Fitting a nanobody to a ComF family protein

A patch of protein surface that mixes greasy side chains, charges and exposed backbone poses an awkward chemical problem. A binder has to cover the hydrophobic parts without burying a charge or a hydrogen-bonding group that has no partner. The patch here belongs to a ComF family protein from Prevotella, and the binder is a nanobody of 123 residues.

The target sequence, which may be a single domain of the protein: MDNSTARLFWGIAKIERCASWIDYESHTSCAKAIYALKYGNRPDIGFALGQLVADEMQPTGFFDGIDCIVPLPLHRKRQRERGYNQSREFALGLCSVLHIDLCDDAVERLRNTKSQASLVHGERSTNIKDAFGVVRPEALNGKHVLMVDDIVTTGATLSECIKAINKDTDARVSVLTIGRAKH

The starting nanobody: QVQLQESGGGLVQAGGSLRLSCTASGRTSNIDISGWFRQAPGKDREFVAAISTSGGETDNAGSVKGRFTISRDNAKNTVYLQMNSLKPEDTAVYYCAALVSYSRGGFAYRVYWGQGTQVTVSS

The predicted pose of the binder on its target:
């Protein structure tokens, strides 16, 4: 089954739509990959990329009926260290073209649990509980929300965030990523 | 644009078998992937199995591998889930899903869900 977008997201339990822009074939695929690799310390490039993705995907109808865009939150410590959230800059770029509201205060990443991941390479802690919390469910209830992330590897982080939203709200959730990286 | 109807759920004793059906209607020619998910009370909906429309390739969750088989009858627009060696932990509402691409190339999908069918496995 050669369906990279479906393979990425079918493990996410309850979603309405999914897309990965890297898997969106166009005549500019190489340029898009180069942008994805280069923008990591440039929030202005993240914003511009969000505008580009919105322009390219809007004619497909993918964004029809989406009420708000929710960027995947960073852990608060990493937010302080970096000074910006790349997924939030991407989301702002989308919002500027689509005229859809940004919702960046309803979901937060819970405090970083000190797992032994640094001691056991690649191990996912079975104690990753409540890694995401919905702090303003009223902002999401009754809405079709679009979760966005910039680069994903396995989708596990997105899945945990979507599970938290599905547990605590009646929101309908769709997903968009810029692309995926595989190690 | 696509409607999915599950059937075949019910009560069965552990070790038994059930066959679920999911019949698609509407614009079914655009379905790229069909699958089954399940949700037990108080738990997240989880992937069970999927089958591609072209090629008939399948994928199964590890927890059901070797016991559940997904198959398709394109003439009837129907996807089946054969569930053998059923266990009490298989008790859930089972949902059919279909992935319809927004355009050729398969980069973005709309997911259609059925209403679900209850499977209860008694010990």
């Amino acid at each position: 089954m050669d369906n990279s977008t479906a393979r990425l997201f079918w493990g996410i339990a309850k979603i309405e739509r999914c897309a990965s822009w890297i898997d969106y074939e166009s005549h500019t695929s190489c340029a898009k990959a180069i942008y994805a690799l280069k923008y990591g310390n440039r929030p202005d490039i993240g914003f511009a990329l969000g505008q580009l993705v919105a322009d390219e995907m809007q004619p497909t109808g993918f964004f029809d009926g989406i009420d708000c865009i929710v960027p995947l939150p960073l852990h608060r410590k990493r937010q302080r260290e970096r000074g910006y959230n790349q997924s939030r800059e991407f989301a702002l770029g989308l919002c500027s073209v689509l005229h859809i509201d940004l919702c960046d205060d309803a979901v937060e990443r819970l405090r970083n649990t000190k797992s032994q991941a640094s001691l056991v390479h690649g191990e996912r802690s079975t104690n990753i509980k409540d890694a995401f919390g919905v702090v303003r469910p009223e902002a999401l209830n009754g809405k079709h929300v679009l979760m966005v992330d910039d680069i994903v590897t396995t989708g596990a982080t997105l899945s945990e965030c979507i599970k938290a939203i599905n547990k605590d709200t009646d929101a309908r959730v769709s997903v968009l990523t810029i692309g995926r990286a595989k190690h | 644009q696509v409607q999915l109807q599950e059937s075949g759920g019910g009560l069965v004793q552990a070790g038994g078998s059930l066959r679920l059906s999911c019949t698609a209607s509407g614009r079914t020619s655009n379905i790229d992937i069909s699958g089954w998910f399940r949700q037990a009370p108080g738990k997240d909906r989880e992937f069970v199995a999927a089958i591609s429309t072209s090629g008939g390739e399948t994928d199964n969750a590890g927890s059901v591998k070797g016991r559940f088989t997904i198959s398709r009858d394109n003439a009837k627009n129907t996807v089946y889930l054969q569930m053998n060696s059923l266990k009490p932990e298989d008790t859930a509402v089972y949902y059919c899903a279909a992935l319809v691409s927004y355009s050729r190339g398969g980069f973005a999908y709309r997911v259609y869900w059925g209403q679900g069918t209850q499977v209860t496995v008694s010990s």

Numbering runs sequentially along each chain, with no antibody scheme. All structures and effects described here come from computation, not from experiment.

At the start, the nanobody's CDR3 loop lies along a target strand, with binder F107, Y109 and V111 making backbone hydrogen bonds to target S20, C18 and E16. Binder F47, A50 and D59 meet W10 on a target helix. Each design mutates the best one so far, called the reference, and is compared with it.

The first design changes E to I at position 57 in CDR2 and Y to L at position 109 in CDR3, and it ranks far lower. Binder E57 had hydrogen bonded to the backbone of target M1, while Y109 hydrogen bonded to target N3 and lay against T5 and C18. Neither new side chain can make such bonds, which may matter, but the model finds no reliable placement for this nanobody.

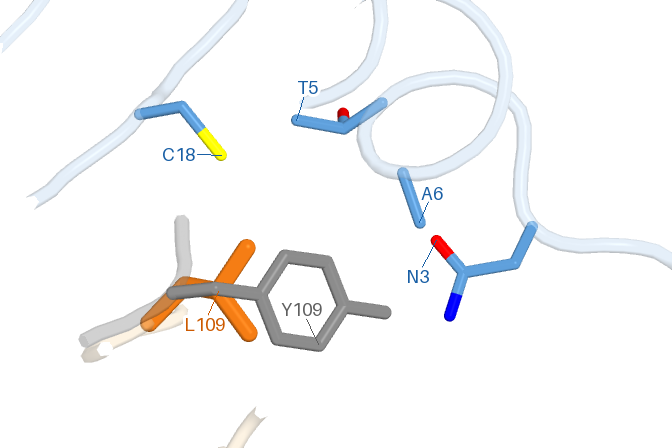
Y to L at 109, overlaid on the reference pose near target N3, T5, A6 and C18, with the old side chain gray, the new one orange and target residues blue. Throughout, dashed lines are the polar contacts of just the one model drawn; the description keeps to bonds found in a majority of the models.

Next come Y to G at position 102 and G to E at position 105, both in CDR3. Predicted binding is much worse, again with no dependable pose. Binder Y102 had hydrogen bonded to target R17 and covered T60, G61 and F62, whereas G105 had no lasting contact. Glycine would leave that patch bare, though the added charge could also be responsible.

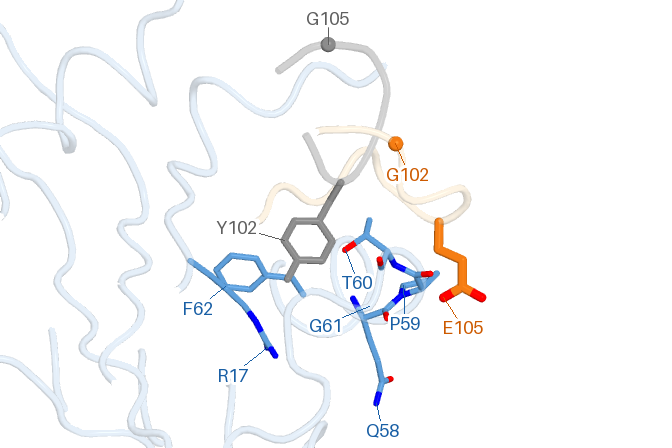
Y to G at 102 and G to E at 105, overlaid on the reference pose near target R17, T60, G61 and F62.

A single mutation, A to V at position 108 in CDR3, is predicted to destabilize the complex severely. The alanine had nestled against target A19 and F62, and the variant cannot be placed with confidence. A branched side chain may be hard to accommodate with the loop as it stands.

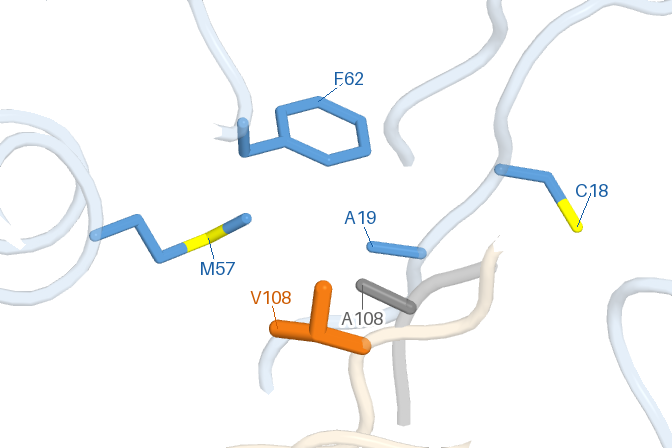
A to V at 108, beside target A19, M57 and F62.

With E to D at position 57 and L to W at position 99 in CDR3, the design is predicted to bind better. Binder D57 leaves target M1 for a salt bridge with R7. Where L99 touched target A6, the tryptophan rests against W10, which binder I33 now reaches too. Aromatic packing and charge pairing could each help, seemingly outweighing lost hydrogen bonds to target N3 and T5. Both mutations enter the reference.

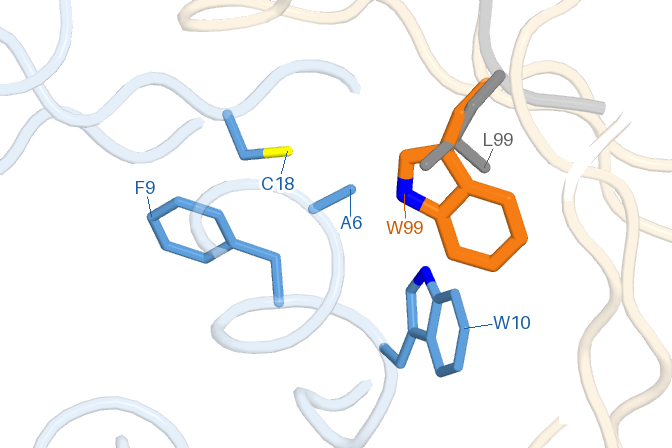
L to W at 99, with target A6, F9, W10 and C18.

Changing Y to E at position 102 and Y to H at position 109 drops the design far down the ranking. No trustworthy pose emerges. The tyrosines had covered target G61 and F62 at one end and A6 and C18 at the other. Glutamate might pair with target R17, but a charge is probably a poor cover for the nonpolar surface beside it, and histidine is smaller and more polar than the ring it replaces.

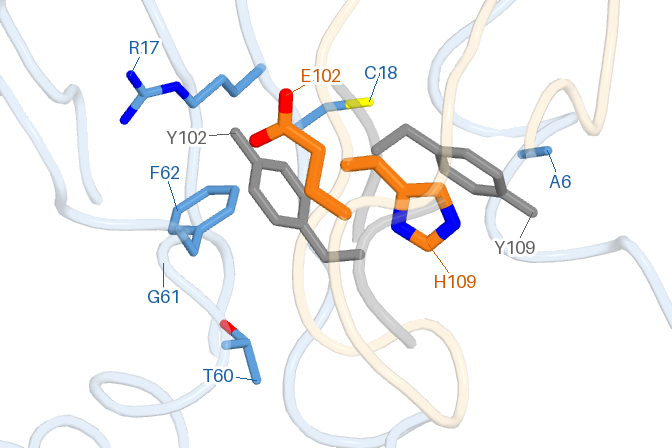
Y to E at 102 and Y to H at 109, overlaid on the reference pose near target A6, R17, C18 and F62.

A to S at position 108 leaves the ranking essentially unchanged. Serine touches target A19 and F62 just as alanine does, so its small hydroxyl appears tolerated without adding anything. The reference keeps alanine.

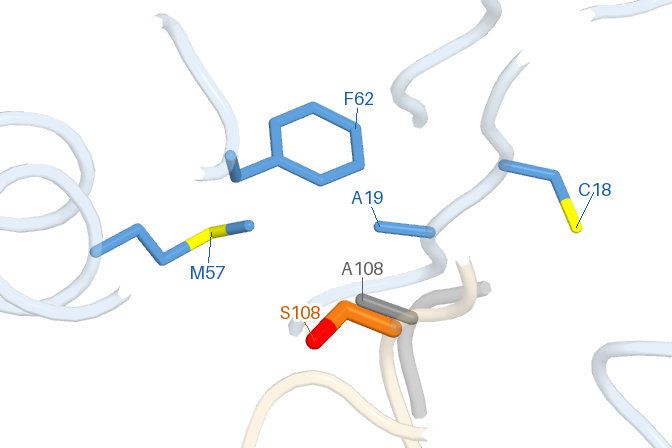
A to S at 108, beside target A19 and F62.

Y to M at position 102, on its own, is predicted to stabilize the complex. Methionine gives up the hydrogen bond to target R17 and the contact with T60, but still lies against R17, G61 and F62. The gain comes even though binder R110 now sits near the like charge of R17. This suggests that flexible, nonpolar cover matters more here than the hydrogen bond, and glycine and glutamate offer no such cover. M102 is carried forward.

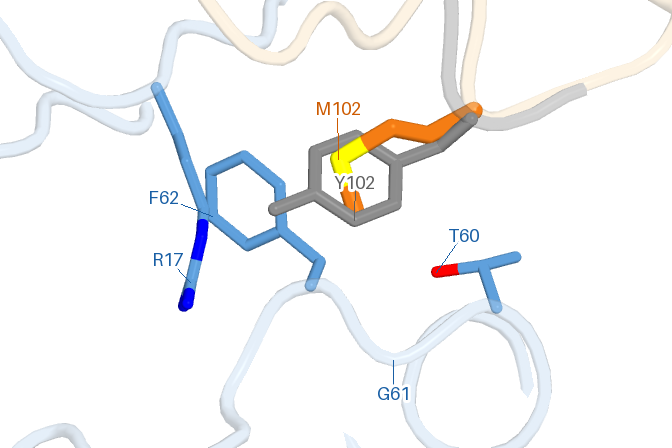
Y to M at 102, with target R17, T60, G61 and F62.

The next design combines I to V at position 51, D to N at 59, Y to E at 109 and R to Y at 110. It ranks much lower, and its position on the target is uncertain. Binder I51 only grazed target M1, and replacing R110 removes a likely repulsion from target R17. However, N59 cannot keep the salt bridge that D59 made with target R7, and E109 puts a charge where a ring met target T5 and A6. The blame cannot be assigned to any one mutation.

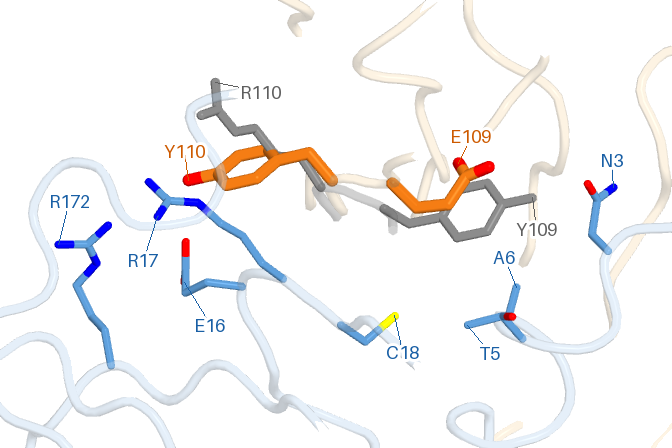
Y to E at 109 and R to Y at 110, overlaid on the reference pose near target T5, A6, R17 and C18.

F to M at position 107 with V to W at position 111 is predicted to bind far worse. Both CDR3 residues keep their backbone bonds, to target S20 and E16 respectively. Binder M107 still touches target W21 but loses M57, and W111 leans on target I15 in place of E16. Tryptophan may be too bulky for the strand edge, but these modest contact changes do not explain so large a drop.

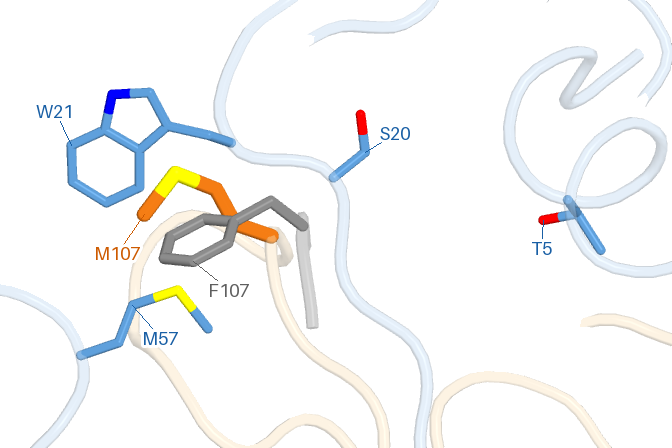
F to M at 107, with target T5, S20, W21 and M57.

A design with A to Y at position 50, D to G at 57, D to Q at 59 and F to L at 107 ranks lower. Binder Y50 touches target W10 as alanine did, but G57 loses its hold on M1, and Q59 loses both W10 and the R7 salt bridge. L107 keeps only the backbone bond to target S20. A new hydrogen bond from binder S52 to target N3 apparently does not make up for these losses.

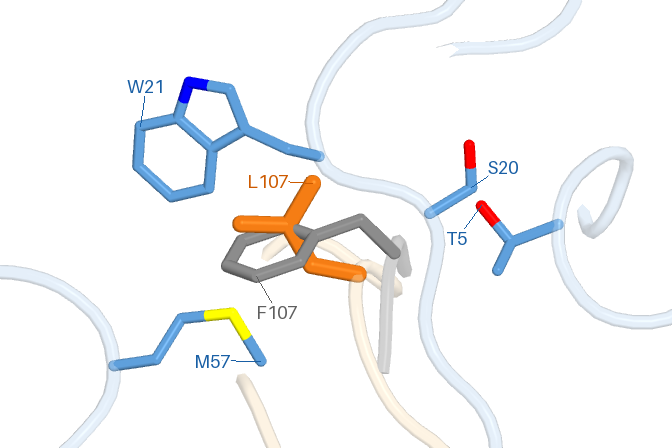
F to L at 107, with target T5, S20, W21 and M57.

Four mutations then arrive together: G to S at position 55, G to R at 105, G to L at 106 and A to V at 108. Predicted binding improves, and the pose shifts. Position 55 stays out of steady contact, while binder R105 forms a salt bridge with target E56. L106 trades glycine's backbone bond to target T5 for contact with M57, and V108 reaches A19, M57 and F62, as binder F107 leaves M57.

Valine at 108 was very costly alone, so its effect evidently depends on its surroundings. Perhaps the shifted loop makes room for it. No single mutation can take the credit, and all four join the reference.

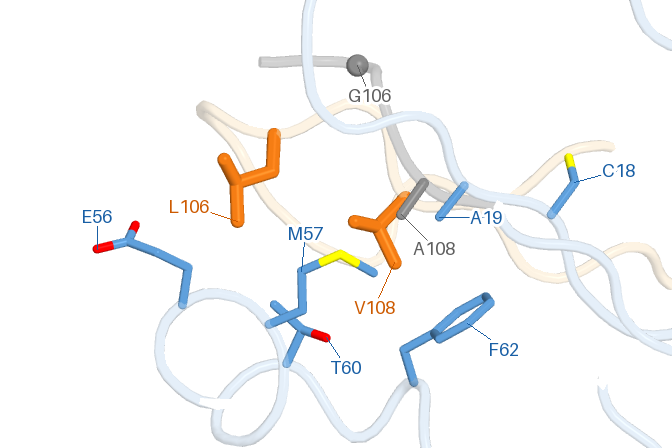
G to L at 106 and A to V at 108, with target A19, E56, M57 and F62.

S to D at position 52 in CDR2 is predicted to destabilize the complex. The serine merely brushed the target's N-terminus, while aspartate hydrogen bonds to target N3 and forms a salt bridge with R7. Elsewhere, though, binder F37 loses target W10, and binder D44 loses a salt bridge with target K163. The local gain may come at the expense of the wider fit.

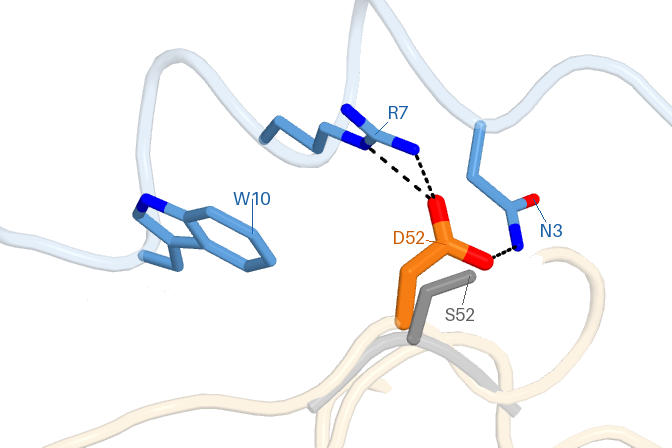
S to D at 52, with the earlier binder overlaid on the new pose near target N3, R7 and W10.

The ranking also falls with S to I at position 103 in CDR3. Isoleucine sits against target T60, which serine hardly reached, but binder L106 moves from target M57 to W21 and the salt bridge to K163 goes. The added bulk may nudge the loop out of a better arrangement.

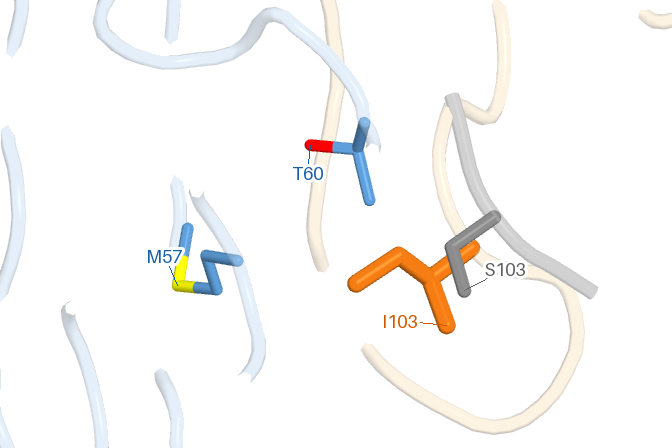
S to I at 103, beside target M57 and T60.

D to Y at position 32 in CDR1 is predicted to bind worse. Aspartate only skimmed target M1, and the ring finds no steady partner. Binder I33 loses target M1, F37 loses W10 and D44 loses its salt bridge with K163, so any harm seems indirect.

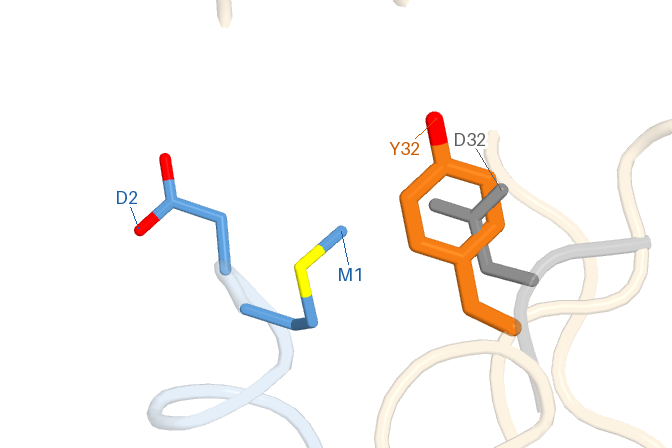
D to Y at 32, near target M1 and D2.

Pairing S to D at position 52 with F to A at position 107 gives a lower rank. Binder D52 again hydrogen bonds to target N3. The phenylalanine had touched target M1, T5, F9, A19, S20 and R180, and alanine keeps just T5 and the backbone bond to S20. Since D52 lowers the rank by itself, this result says little about the missing ring.

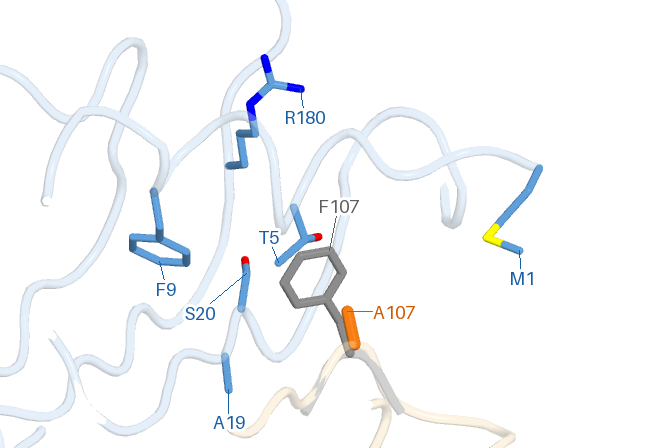
F to A at 107, with target M1, T5, F9, A19, S20 and R180.

I to Q at position 33, D to H at 57, L to K at 106 and Y to F at 109 together make a design that is predicted to bind worse. Binder Q33 hydrogen bonds to target W10 but leaves M1 and N3, H57 replaces a backbone bond to N3 with simple contact, and F109 stays paired with target C18. K106 abandons target M57 for E56, while binder R105 loses its salt bridge there. Losing both the hydrophobic contact and the ion pair is a plausible cause, though neither is tested alone.

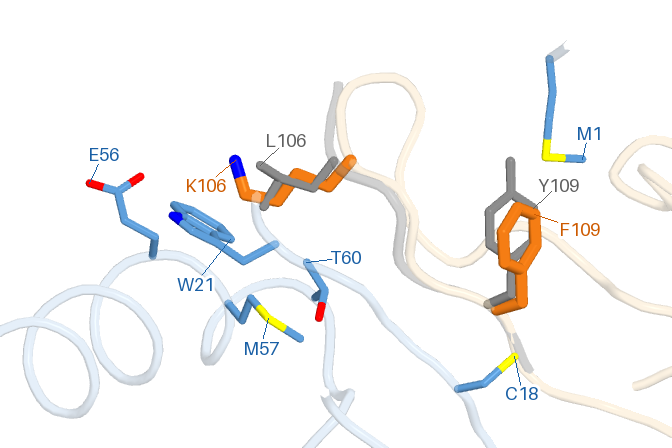
L to K at 106 and Y to F at 109, with target C18, E56 and M57.

I to A at position 33 in CDR1, together with F to A at position 107, ranks higher. Binder A33 lets go of target M1 and N3 but stays on W10, and A107 keeps T5 and the backbone bond to S20. Binder D59 gains target W10, M102 regains R17 and F37 moves from W10 to I12. The K163 salt bridge disappears here too, so it cannot be essential. Smaller side chains may let the surfaces settle together, although the contacts do not clearly explain the gain. Both mutations are kept.

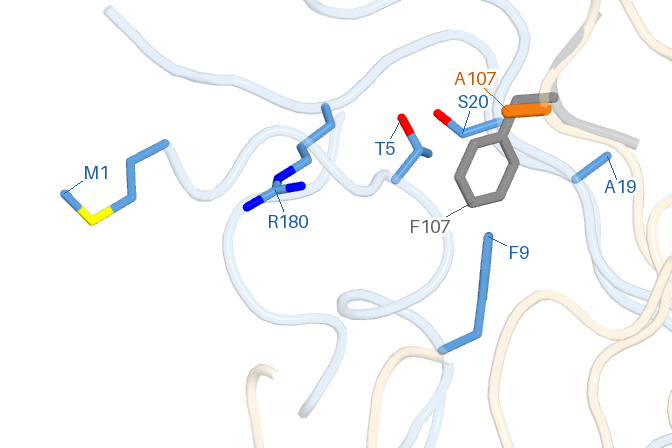
F to A at 107, with target M1, T5, F9, A19, S20 and R180.

That design is the best overall. It ranks far above the start, and its interface is predicted with confidence.

Its sequence: QVQLQESGGGLVQAGGSLRLSCTASGRTSNIDASGWFRQAPGKDREFVAAISTSSGDTDNAGSVKGRFTISRDNAKNTVYLQMNSLKPEDTAVYYCAAWVSMSRRLAVYRVYWGQGTQVTVSS

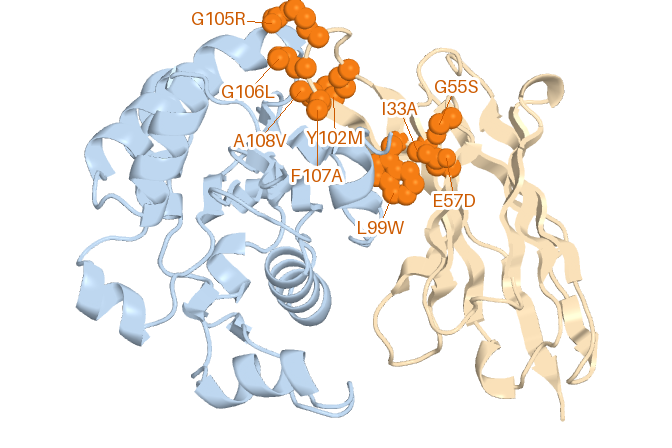
The final complex, with the target pale blue, the binder pale orange and side chains that differ from the start as orange spheres.

The predictions favor a binder that pairs with the target's strand and surrounds its W10. Binder positions 107, 109 and 111 supply backbone bonds to target S20, C18 and E16, and framework W113 adds a hydrogen bond to the backbone of I15. Alanine suffices at 107 in the final setting. Tyrosine at 109 and valine at 111 are the safest choices, though their replacements were only tried alongside other mutations. Around target W10, the favored arrangement mixes aromatic F47 and W99 with the smaller A33, A50, S52 and D59.

The target patch formed by A19, M57, G61 and F62 is best served by nonpolar side chains: methionine at binder position 102, leucine at 106 and, only with the remodelled loop, valine at 108. Arginine at 105 complements target E56 at the edge. The predictions argue against charges at 102, 106 and 109, aspartate at 52, and added bulk at 32 or 103. Extra contacts alone are a poor guide, since several designs gain them and still rank lower.